# Substitutions in an antibody Fv against dissimilatory sulfite reductase

The target is the dissimilatory sulfite reductase (desulfoviridin) alpha/beta subunit from Arthrobacter.

Target sequence: MIKRHSDVVLEVTAHDPDTIENDLNTAVEIAREHAVKESRHGILVTQHGFTRYTVAISRDVPFGQTLERRELPASPLAKTESGS

Starting Fv, numbered sequentially along each chain: VH: DVQLQESGPSLVKPSQTLSLTCSVTGDSIARGAWSWIRKFPGNRLEYMGFVNPYDRTVYNPSLKSRISITRDTSKNQYYLDLNSVTTEDTATYYCANFLFEYWGQGTLVTVSA VL: DIVLTQSPATLSVTPGNSVSLSCRASQSVDDLLHWYQQKSHESPRLLIKYATERMSGIPSRFSGSGSGTDFTLSINSVETEDFGMYFCQQLASANRTFGGGTKLEIK

Folding the sequences together gives this model.
Amino acid sequence: MIKRHSDVVLEVTAHDPDTIENDLNTAVEIAREHAVKESRHGILVTQHGFTRYTVAISRDVPFGQTLERRELPASPLAKTESGS
Amino acid sequence: DVQLQESGPSLVKPSQTLSLTCSVTGDSIARGAWSWIRKFPGNRLEYMGFVNPYDRTVYNPSLKSRISITRDTSKNQYYLDLNSVTTEDTATYYCANFLFEYWGQGTLVTVSA
Amino acid sequence: DIVLTQSPATLSVTPGNSVSLSCRASQSVDDLLHWYQQKSHESPRLLIKYATERMSGIPSRFSGSGSGTDFTLSINSVETEDFGMYFCQQLASANRTFGGGTKLEIK
């Protein structure tokens, strides 16, 4: 399921791995169409959970590129994961 | 401006592969994703799938075992192959860009013995 | 799959009158819904993107409204060139399904 927050931000959620992959690929192509028209910035795919992603046009990504990032909640046992 | 045009056979026999070409002018298919859609007799539209700049595809689940969408950026063309067709695949086939701003004129493909 | 139900199936109208076409989704698609016009022997024409955004070159008598599951295409003062088929399409999933269409015809 793709949810559009703005022309530059899409949210993707699904309960099943095949659905999330297909919906995520679709959302990235929606964002790419918008990014190509503006020719300024690239696409940032952020994983917020196993079933939740955001796809955004980001000034931190060069035009023509797609960057993937994970922002899963840190567990109490996983402090070392925050060591950038 | 961007123009799309479908080409291929208008008659295909059952069990064969339906193969169509979409020729694109006015833009490069190397950028963005490109779609196939079909319209059955009785005005029902069905999205078939797309191919993206990295040759990744997403297909309609009802077609996933029979469909292939590919592209040739050197010819600025992308393609539809639909295997094992039946008379239920008789439809007008359209190519379109990913957000459906530009459509080809459509080509009627009849599947009959 | 997300099912889109368009109603009525056929709508007869005298030119000059206004009409509303309905599209209902089986689950929320937020504003990820497009409206198309298709006249006989023509390709579909995108009228409205994202539920409410009229495409460049589309007359202002066309407007879209709604979000979530209930959507409406309105045509104020129908003109003779408006007769034909109207489809909605959802883009909230990879299988970007269409509604069954509404035929707009002269009364």
């Amino acid at each position: 399921m793709i949810k559009r927050h703005s022309d530059v931000v899409l949210e993707v959620t699904a309960h099943d791995p095949d659905t999330i992959e297909n919906d995520l690929n679709t959302a990235v192509e929606i964002a790419r169409e918008h990014a190509v028209k503006e020719s300024r910035h690239g696409i940032l795919v952020t994983q917020h959970g196993f079933t939740r992603y955001t796809v955004a046009i980001s000034r931190d990504v060069p035009f023509g590129q797609t960057l993937e990032r994970r922002e899963l909640p840190a567990s109490p046992l996983a402090k070392t994961e925050s060591g950038s | 401006d961007v123009q799309l045009q479908e080409s291929g056979p208008s008659l295909v026999k059952p069990s064969q592969t339906l193969s169509l070409t979409c020729s694109v002018t006015g833009d490069s298919i190397a950028r963005g994703a490109w779609s196939w859609i079909r319209k059955f007799p009785g005005n029902r539209l069905e999205y078939m799938g797309f191919v993206n700049p990295y040759d990744r595809t997403v297909y309609n689940p009802s077609l996933k075992s029979r469909i292939s969408i590919t592209r040739d950026t050197s010819k600025n063309q992308y393609y539809l192959d639909l295997n094992s067709v039946t008379t239920e695949d008789t439809a007008t086939y359209y190519c379109a860009n990913f957000l459906f701003e530009y459509w080809g004129q459509g080509t009627l493909v009849t599947v009959s013995a | 799959d997300i099912v889109l139900t368009q109603s009525p199936a056929t709508l007869s109208v005298t030119p000059g009158n206004s009409v509303s076409l309905s599209c209902r989704a089986s689950q929320s698609v937020d504003d990820l819904l497009h409206w198309y016009q298709q006249k006989s022997h023509e390709s579909p024409r995108l009228l409205i993107k994202y539920a409410t955004e009229r495409m460049s070159g589309i007359p202002s008598r066309f407007s879209g409204s709604g979000s979530g599951t209930d959507f409406t295409l309105s045509i104020n003062s129908v003109e003779t060139e408006d007769f034909g088929m109207y489809f909605c399409q959802q883009l909230a999933s990879a299988n970007r399904t269409f509604g069954g269409g509404t035929k707009l015809e002269i009364k």

Every structure and binding effect described here is a computational prediction, not a measurement.

## Design 1: methionine in place of light-chain Leu91

Light-chain Leu91, in CDR-L3, only grazes target Ile2 and Ile30. With methionine there, predicted binding is reduced, so the starting Fv stays. The variant cannot be placed reliably on the target, which leaves the loss unexplained.

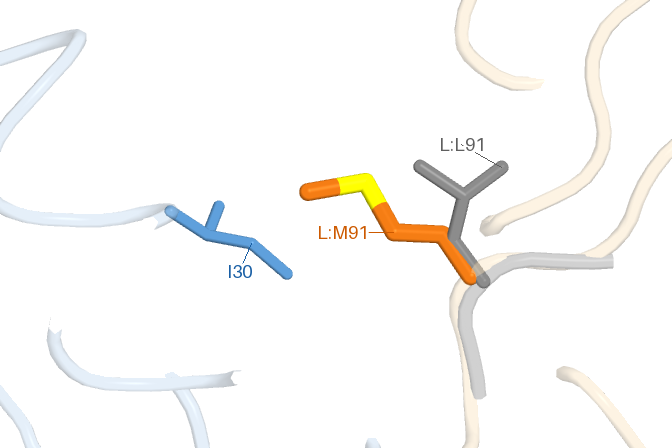
Light-chain Met91 (new, orange) and Leu91 (old, gray) are shown with target Ile30 (blue), with the variant overlaid on the earlier pose. These views use one predicted model apiece and draw its polar contacts as dashes; some don't hold up in repeat predictions, and the text doesn't count them.

## Design 2: arginine in place of heavy-chain Gly32 and light-chain Lys49

Heavy-chain Gly32, in CDR-H1, makes marginal contact with target Glu33, while light-chain framework Lys49 lies near the like charge of target Lys37. The two arginines together are predicted to be beneficial, making this the best design so far.

Heavy-chain Arg32 forms a salt bridge with target Glu33, a plausible source of the gain, although neither substitution is tested alone. Light-chain Arg49 still faces target Lys37, and heavy-chain Glu101 now lies near the similarly acidic target Glu33.

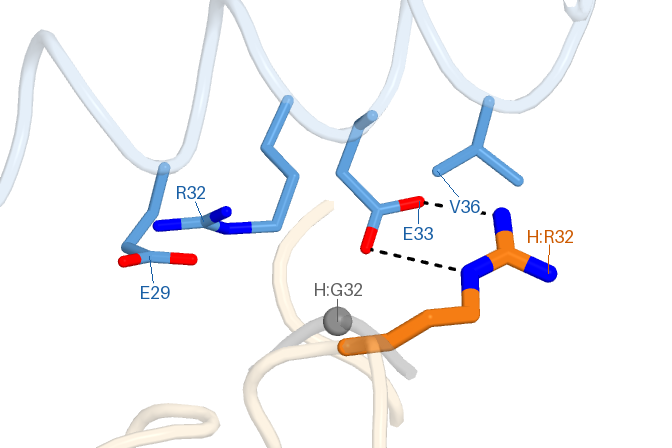
Arginine in place of heavy-chain Gly32 is shown with target Glu29, Arg32, Glu33 and Val36.

## Design 3: asparagine in place of light-chain Asp30

In CDR-L1, light-chain Asp30 brushes target Lys3 and Arg4. Predicted binding is greatly improved by asparagine, which is carried forward.

Asn30 rests against target Lys3. The neutral amide may be easier to bury than a carboxylate that forms no salt bridge, though this modest change in contact does not fully explain so large a gain.

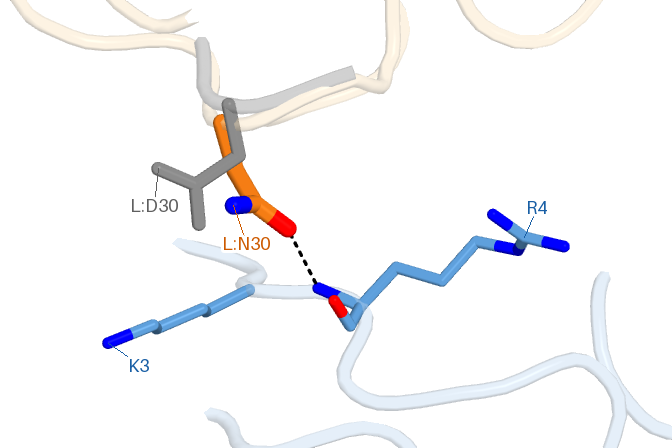
Asparagine in place of light-chain Asp30 is shown with target Lys3 and Arg4.

## Design 4: aspartate in place of heavy-chain Asn52

Heavy-chain Asn52, in CDR-H2, lies against target Glu29 and hydrogen-bonds to it. Aspartate is predicted to be strongly deleterious and is dropped.

No dependable bound structure emerges. The substitution probably removes a hydrogen-bond donor while setting one negative charge against another.

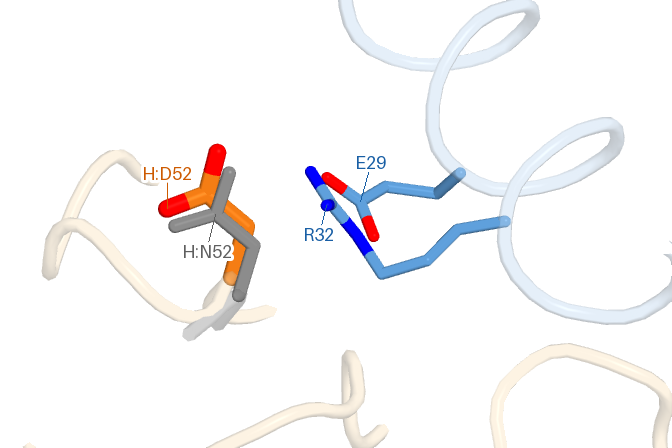
Aspartate in place of heavy-chain Asn52 is overlaid on the earlier pose, beside target Glu29 and Arg32.

## Design 5: arginine in place of light-chain Ser28, lysine in place of light-chain Arg96

Light-chain Ser28 (CDR-L1) and Arg96 (CDR-L3) lightly contact target Met1 and Thr26, respectively. Replacing both leaves predicted binding sharply reduced, and neither substitution is kept. The modelled complex is too uncertain to show why, and either change could be responsible.

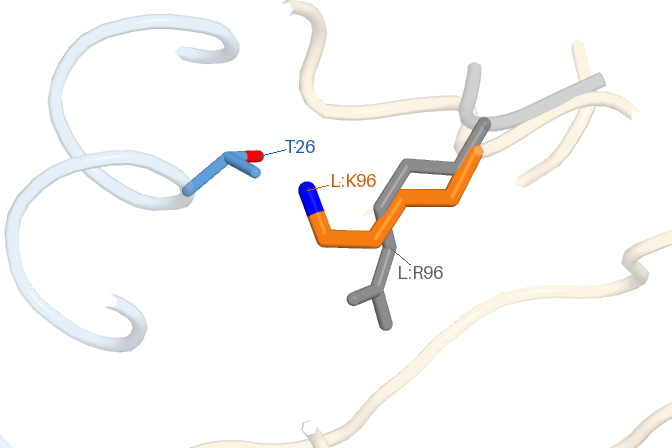
Lysine in place of light-chain Arg96 is overlaid on the earlier pose, beside target Thr26.

## Design 6: serine in place of heavy-chain Leu99

Heavy-chain Leu99, in CDR-H3, leans on target Glu33. Serine is predicted to be deleterious, so leucine remains.

Ser99 contacts target Glu29 instead, and light-chain Tyr50 loses its hydrogen bond and packing with target His34. Leucine's bulk may help seat the Fv on this helix in a way that a small polar side chain cannot.

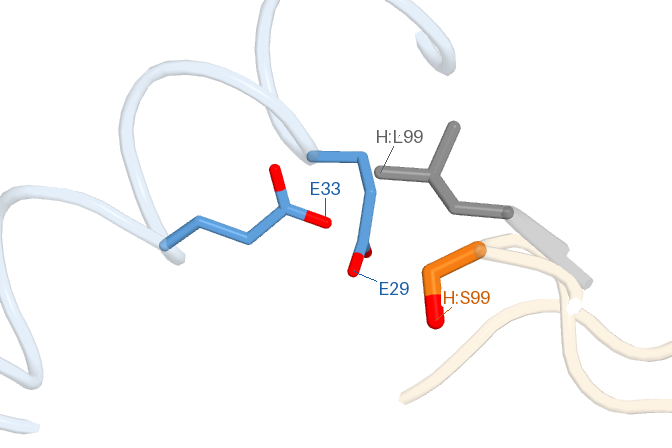
Serine in place of heavy-chain Leu99 is shown with target Glu29 and Glu33, with the earlier binder overlaid on the new pose.

## Design 7: methionine in place of heavy-chain Phe50

The ring of heavy-chain Phe50, in CDR-H2, covers target Thr26 and Glu29. Predicted binding is reduced with methionine, and the best design so far stands.

Met50 still reaches target Glu29 but loses Thr26. A broad, rigid ring seems better suited to spanning adjacent helical turns than a flexible chain.

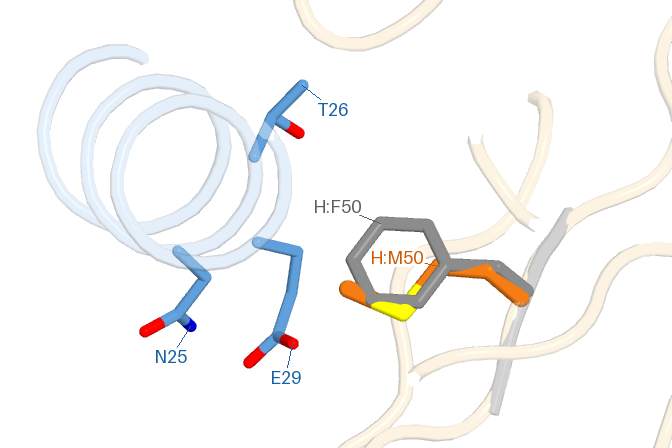
Methionine in place of heavy-chain Phe50 is shown with target Asn25, Thr26 and Glu29.

## Design 8: tyrosine in place of heavy-chain Arg31, glycine in place of heavy-chain Arg32

In CDR-H1, heavy-chain Arg31 skims target Arg32, Val36 and Phe63, while heavy-chain Arg32 forms the salt bridge to target Glu33. The double substitution is predicted to be deleterious, and both arginines stay.

Heavy-chain Tyr31 contacts target Ser84, and the restored glycine scarcely reaches target Glu29, Arg32 and Glu33. Losing the salt bridge is a likely cost, in line with design 2, but the tyrosine may also contribute.

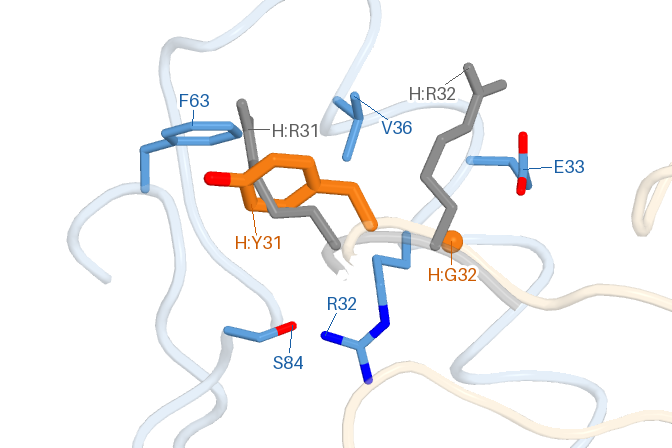
Tyrosine and glycine in place of heavy-chain Arg31 and Arg32 are shown with target Arg32, Glu33, Val36, Phe63 and Ser84.

## Design 9: threonine in place of light-chain Ser93, valine in place of light-chain Ala94

In CDR-L3, light-chain Ser93 has glancing contacts with target Ile2, Asp23 and Thr26. Its neighbor Ala94 sits against target Asn22 and makes a backbone hydrogen bond to target Asp23. With both replaced, predicted binding is greatly reduced, and the pair is discarded.

Thr93 contacts target Met1, while Val94 stays on target Asn22 but loses the hydrogen bond. The added branching at either position may push the loop out of bonding geometry.

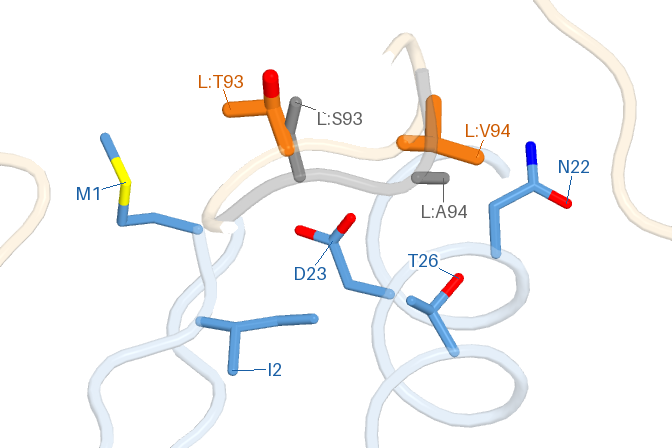
Threonine and valine in place of light-chain Ser93 and Ala94 are shown with target Met1, Ile2, Asn22, Asp23 and Thr26.

## Design 10: glutamine in place of light-chain Asp31

Light-chain Asp31, in CDR-L1, forms a salt bridge with target Arg4. Glutamine is predicted to be about neutral and is not adopted.

Gln31 has no persistent contact with the target. The bridge may be dispensable because light-chain Glu53 also pairs with target Arg4.

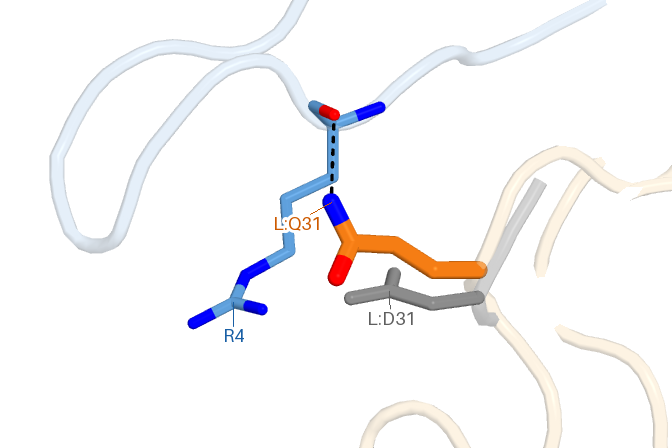
Glutamine in place of light-chain Asp31 is shown with target Arg4.

## Design 11: lysine in place of light-chain Arg49, methionine in place of light-chain Leu91

Light-chain Arg49 sits near the positive charge of target Lys37, and light-chain Leu91 just reaches target Ile2 and Ile30. With lysine restored and methionine introduced, predicted binding is improved, and this becomes the best design so far.

Met91 settles against target Ile30. Lys49 remains close to target Lys37, and light-chain Tyr50 loses its hydrogen bond and packing with target His34. Methionine's longer reach may improve the hydrophobic fit, yet it is predicted to be deleterious in design 1. Either its effect depends on the substitutions adopted since, or the return to lysine supplies the gain.

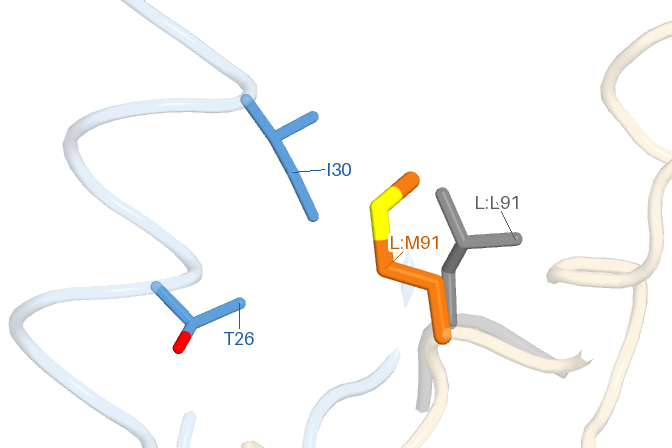
Methionine in place of light-chain Leu91 is shown with target Thr26 and Ile30.

## Design 12: phenylalanine in place of light-chain Ala92

The backbone of light-chain Ala92, in CDR-L3, hydrogen-bonds to that of target Ile2. A strongly deleterious effect is predicted for phenylalanine, so alanine is retained.

Phe92 keeps the bond and adds packing against target Met1 and Ile2, so the contacts do not explain the loss. The ring may be hard to accommodate beside this strand.

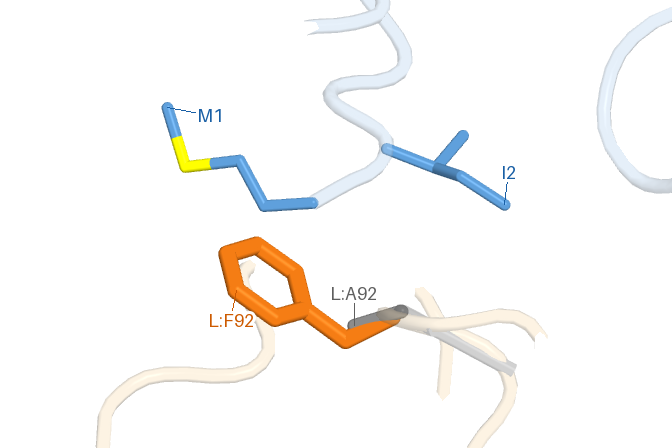
Phenylalanine in place of light-chain Ala92 is shown with target Met1 and Ile2.

## Design 13: tyrosine in place of heavy-chain Ala33

Heavy-chain Ala33, in CDR-H1, abuts target Glu29. Tyrosine leaves predicted binding much reduced and is not kept.

Tyr33 still contacts target Glu29, and light-chain Asn30 gains a hydrogen bond to the backbone of target Ile2. However, heavy-chain Phe50, Pro53 and Phe98 lose their packing with target Thr26, Arg32 and Glu33, respectively. The large ring probably wedges the heavy chain away from the helix.

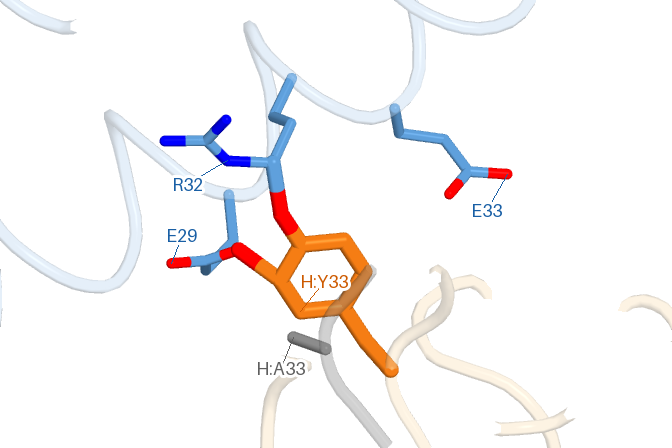
Tyrosine in place of heavy-chain Ala33 is shown with target Glu29, Arg32 and Glu33.

## Design 14: asparagine in place of heavy-chain Arg32 and light-chain Glu53

Heavy-chain Arg32 pairs with target Glu33. Light-chain Glu53, in CDR-L2, forms a salt bridge with target Arg4 but also lies near the acidic target Asp7. Predicted binding is essentially unchanged by the two asparagines, and the best design so far stands.

Heavy-chain Asn32 hydrogen-bonds to target Glu33, and both it and heavy-chain Arg31 lie against target Val36. Light-chain Asn53 makes no lasting contact. The new contacts may compensate for the heavy-chain salt bridge, while the light-chain substitution removes both an attraction and a repulsion. Opposing effects of the two substitutions could also cancel.

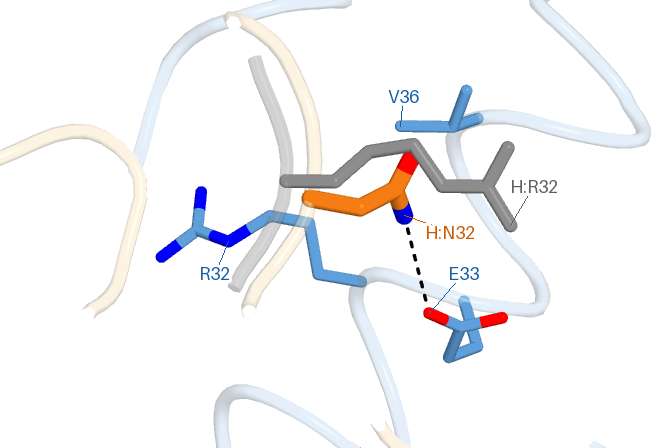
Asparagine in place of heavy-chain Arg32 is shown with target Arg32, Glu33 and Val36.

## Design 15: aspartate in place of light-chain Leu32

Light-chain Leu32, in CDR-L1, nestles against target Ile2 and Arg4. Aspartate is predicted to be highly deleterious and is rejected.

The variant has no reliable modelled placement. Losing nonpolar surface and burying a charge beside target Ile2 probably outweigh any attraction to target Arg4.

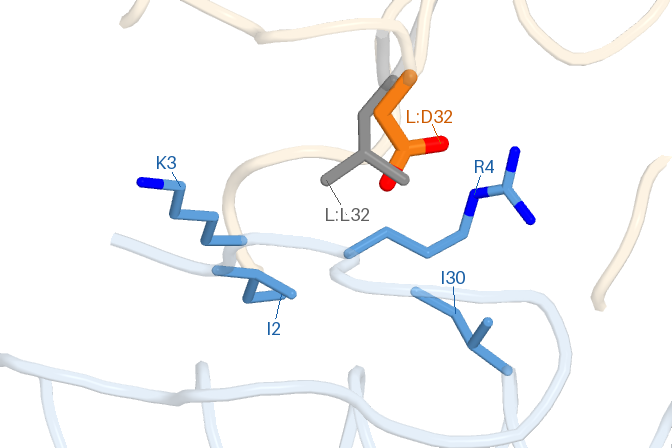
Aspartate in place of light-chain Leu32 is overlaid on the earlier pose, beside target Ile2, Lys3, Arg4 and Ile30.

## Substitutions carried forward

Design 11 is the best overall, differing from the start by heavy-chain Arg32 and light-chain Asn30 and Met91. Its predicted binding is greatly improved over the starting Fv, and its interface is modelled with confidence.

Final Fv: VH: DVQLQESGPSLVKPSQTLSLTCSVTGDSIARRAWSWIRKFPGNRLEYMGFVNPYDRTVYNPSLKSRISITRDTSKNQYYLDLNSVTTEDTATYYCANFLFEYWGQGTLVTVSA VL: DIVLTQSPATLSVTPGNSVSLSCRASQSVNDLLHWYQQKSHESPRLLIKYATERMSGIPSRFSGSGSGTDFTLSINSVETEDFGMYFCQQMASANRTFGGGTKLEIK

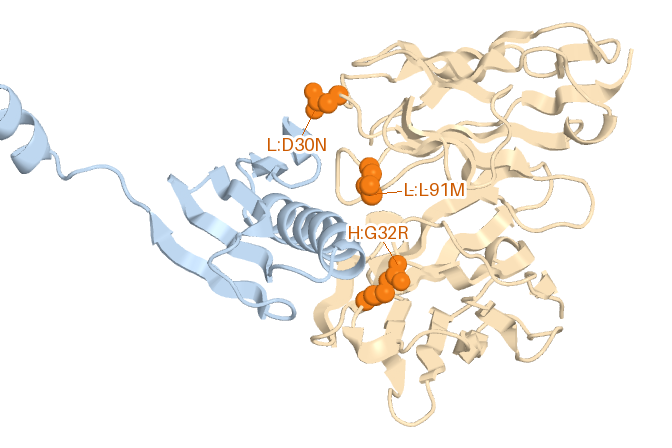
The whole final complex shows the target in pale blue, the Fv in pale orange and the side chains that differ from the start as orange spheres.

## What this target wants from a binder

Along the target helix from Asn22 to Glu33, the predictions favor close packing with polar partners for the glutamates. On the heavy chain, that means aromatic Phe50, hydrophobic Leu99, small Ala33 and a hydrogen-bond donor at position 52 for target Glu29. Heavy-chain position 32 appears to suit a side chain that engages target Glu33, either arginine or possibly asparagine. Heavy-chain Phe98, Pro53 and Val58 also contact the helix but are untested.

At the target's N-terminal strand, the predictions favor light-chain residues that fit closely: nonpolar Leu32, neutral Asn30 and small Ala92. Light-chain Ser93 and Ala94 are best kept compact, preserving the backbone bond to target Asp23. Light-chain Met91 reaches target Ile30, though any benefit seems to depend on context, and a single salt bridge to target Arg4 appears expendable.

The predictions argue against acids at heavy-chain position 52 or light-chain positions 30 and 32, against combining light-chain Arg28 with Lys96, and against large rings in place of heavy-chain Ala33 or light-chain Ala92, even where those rings add contacts.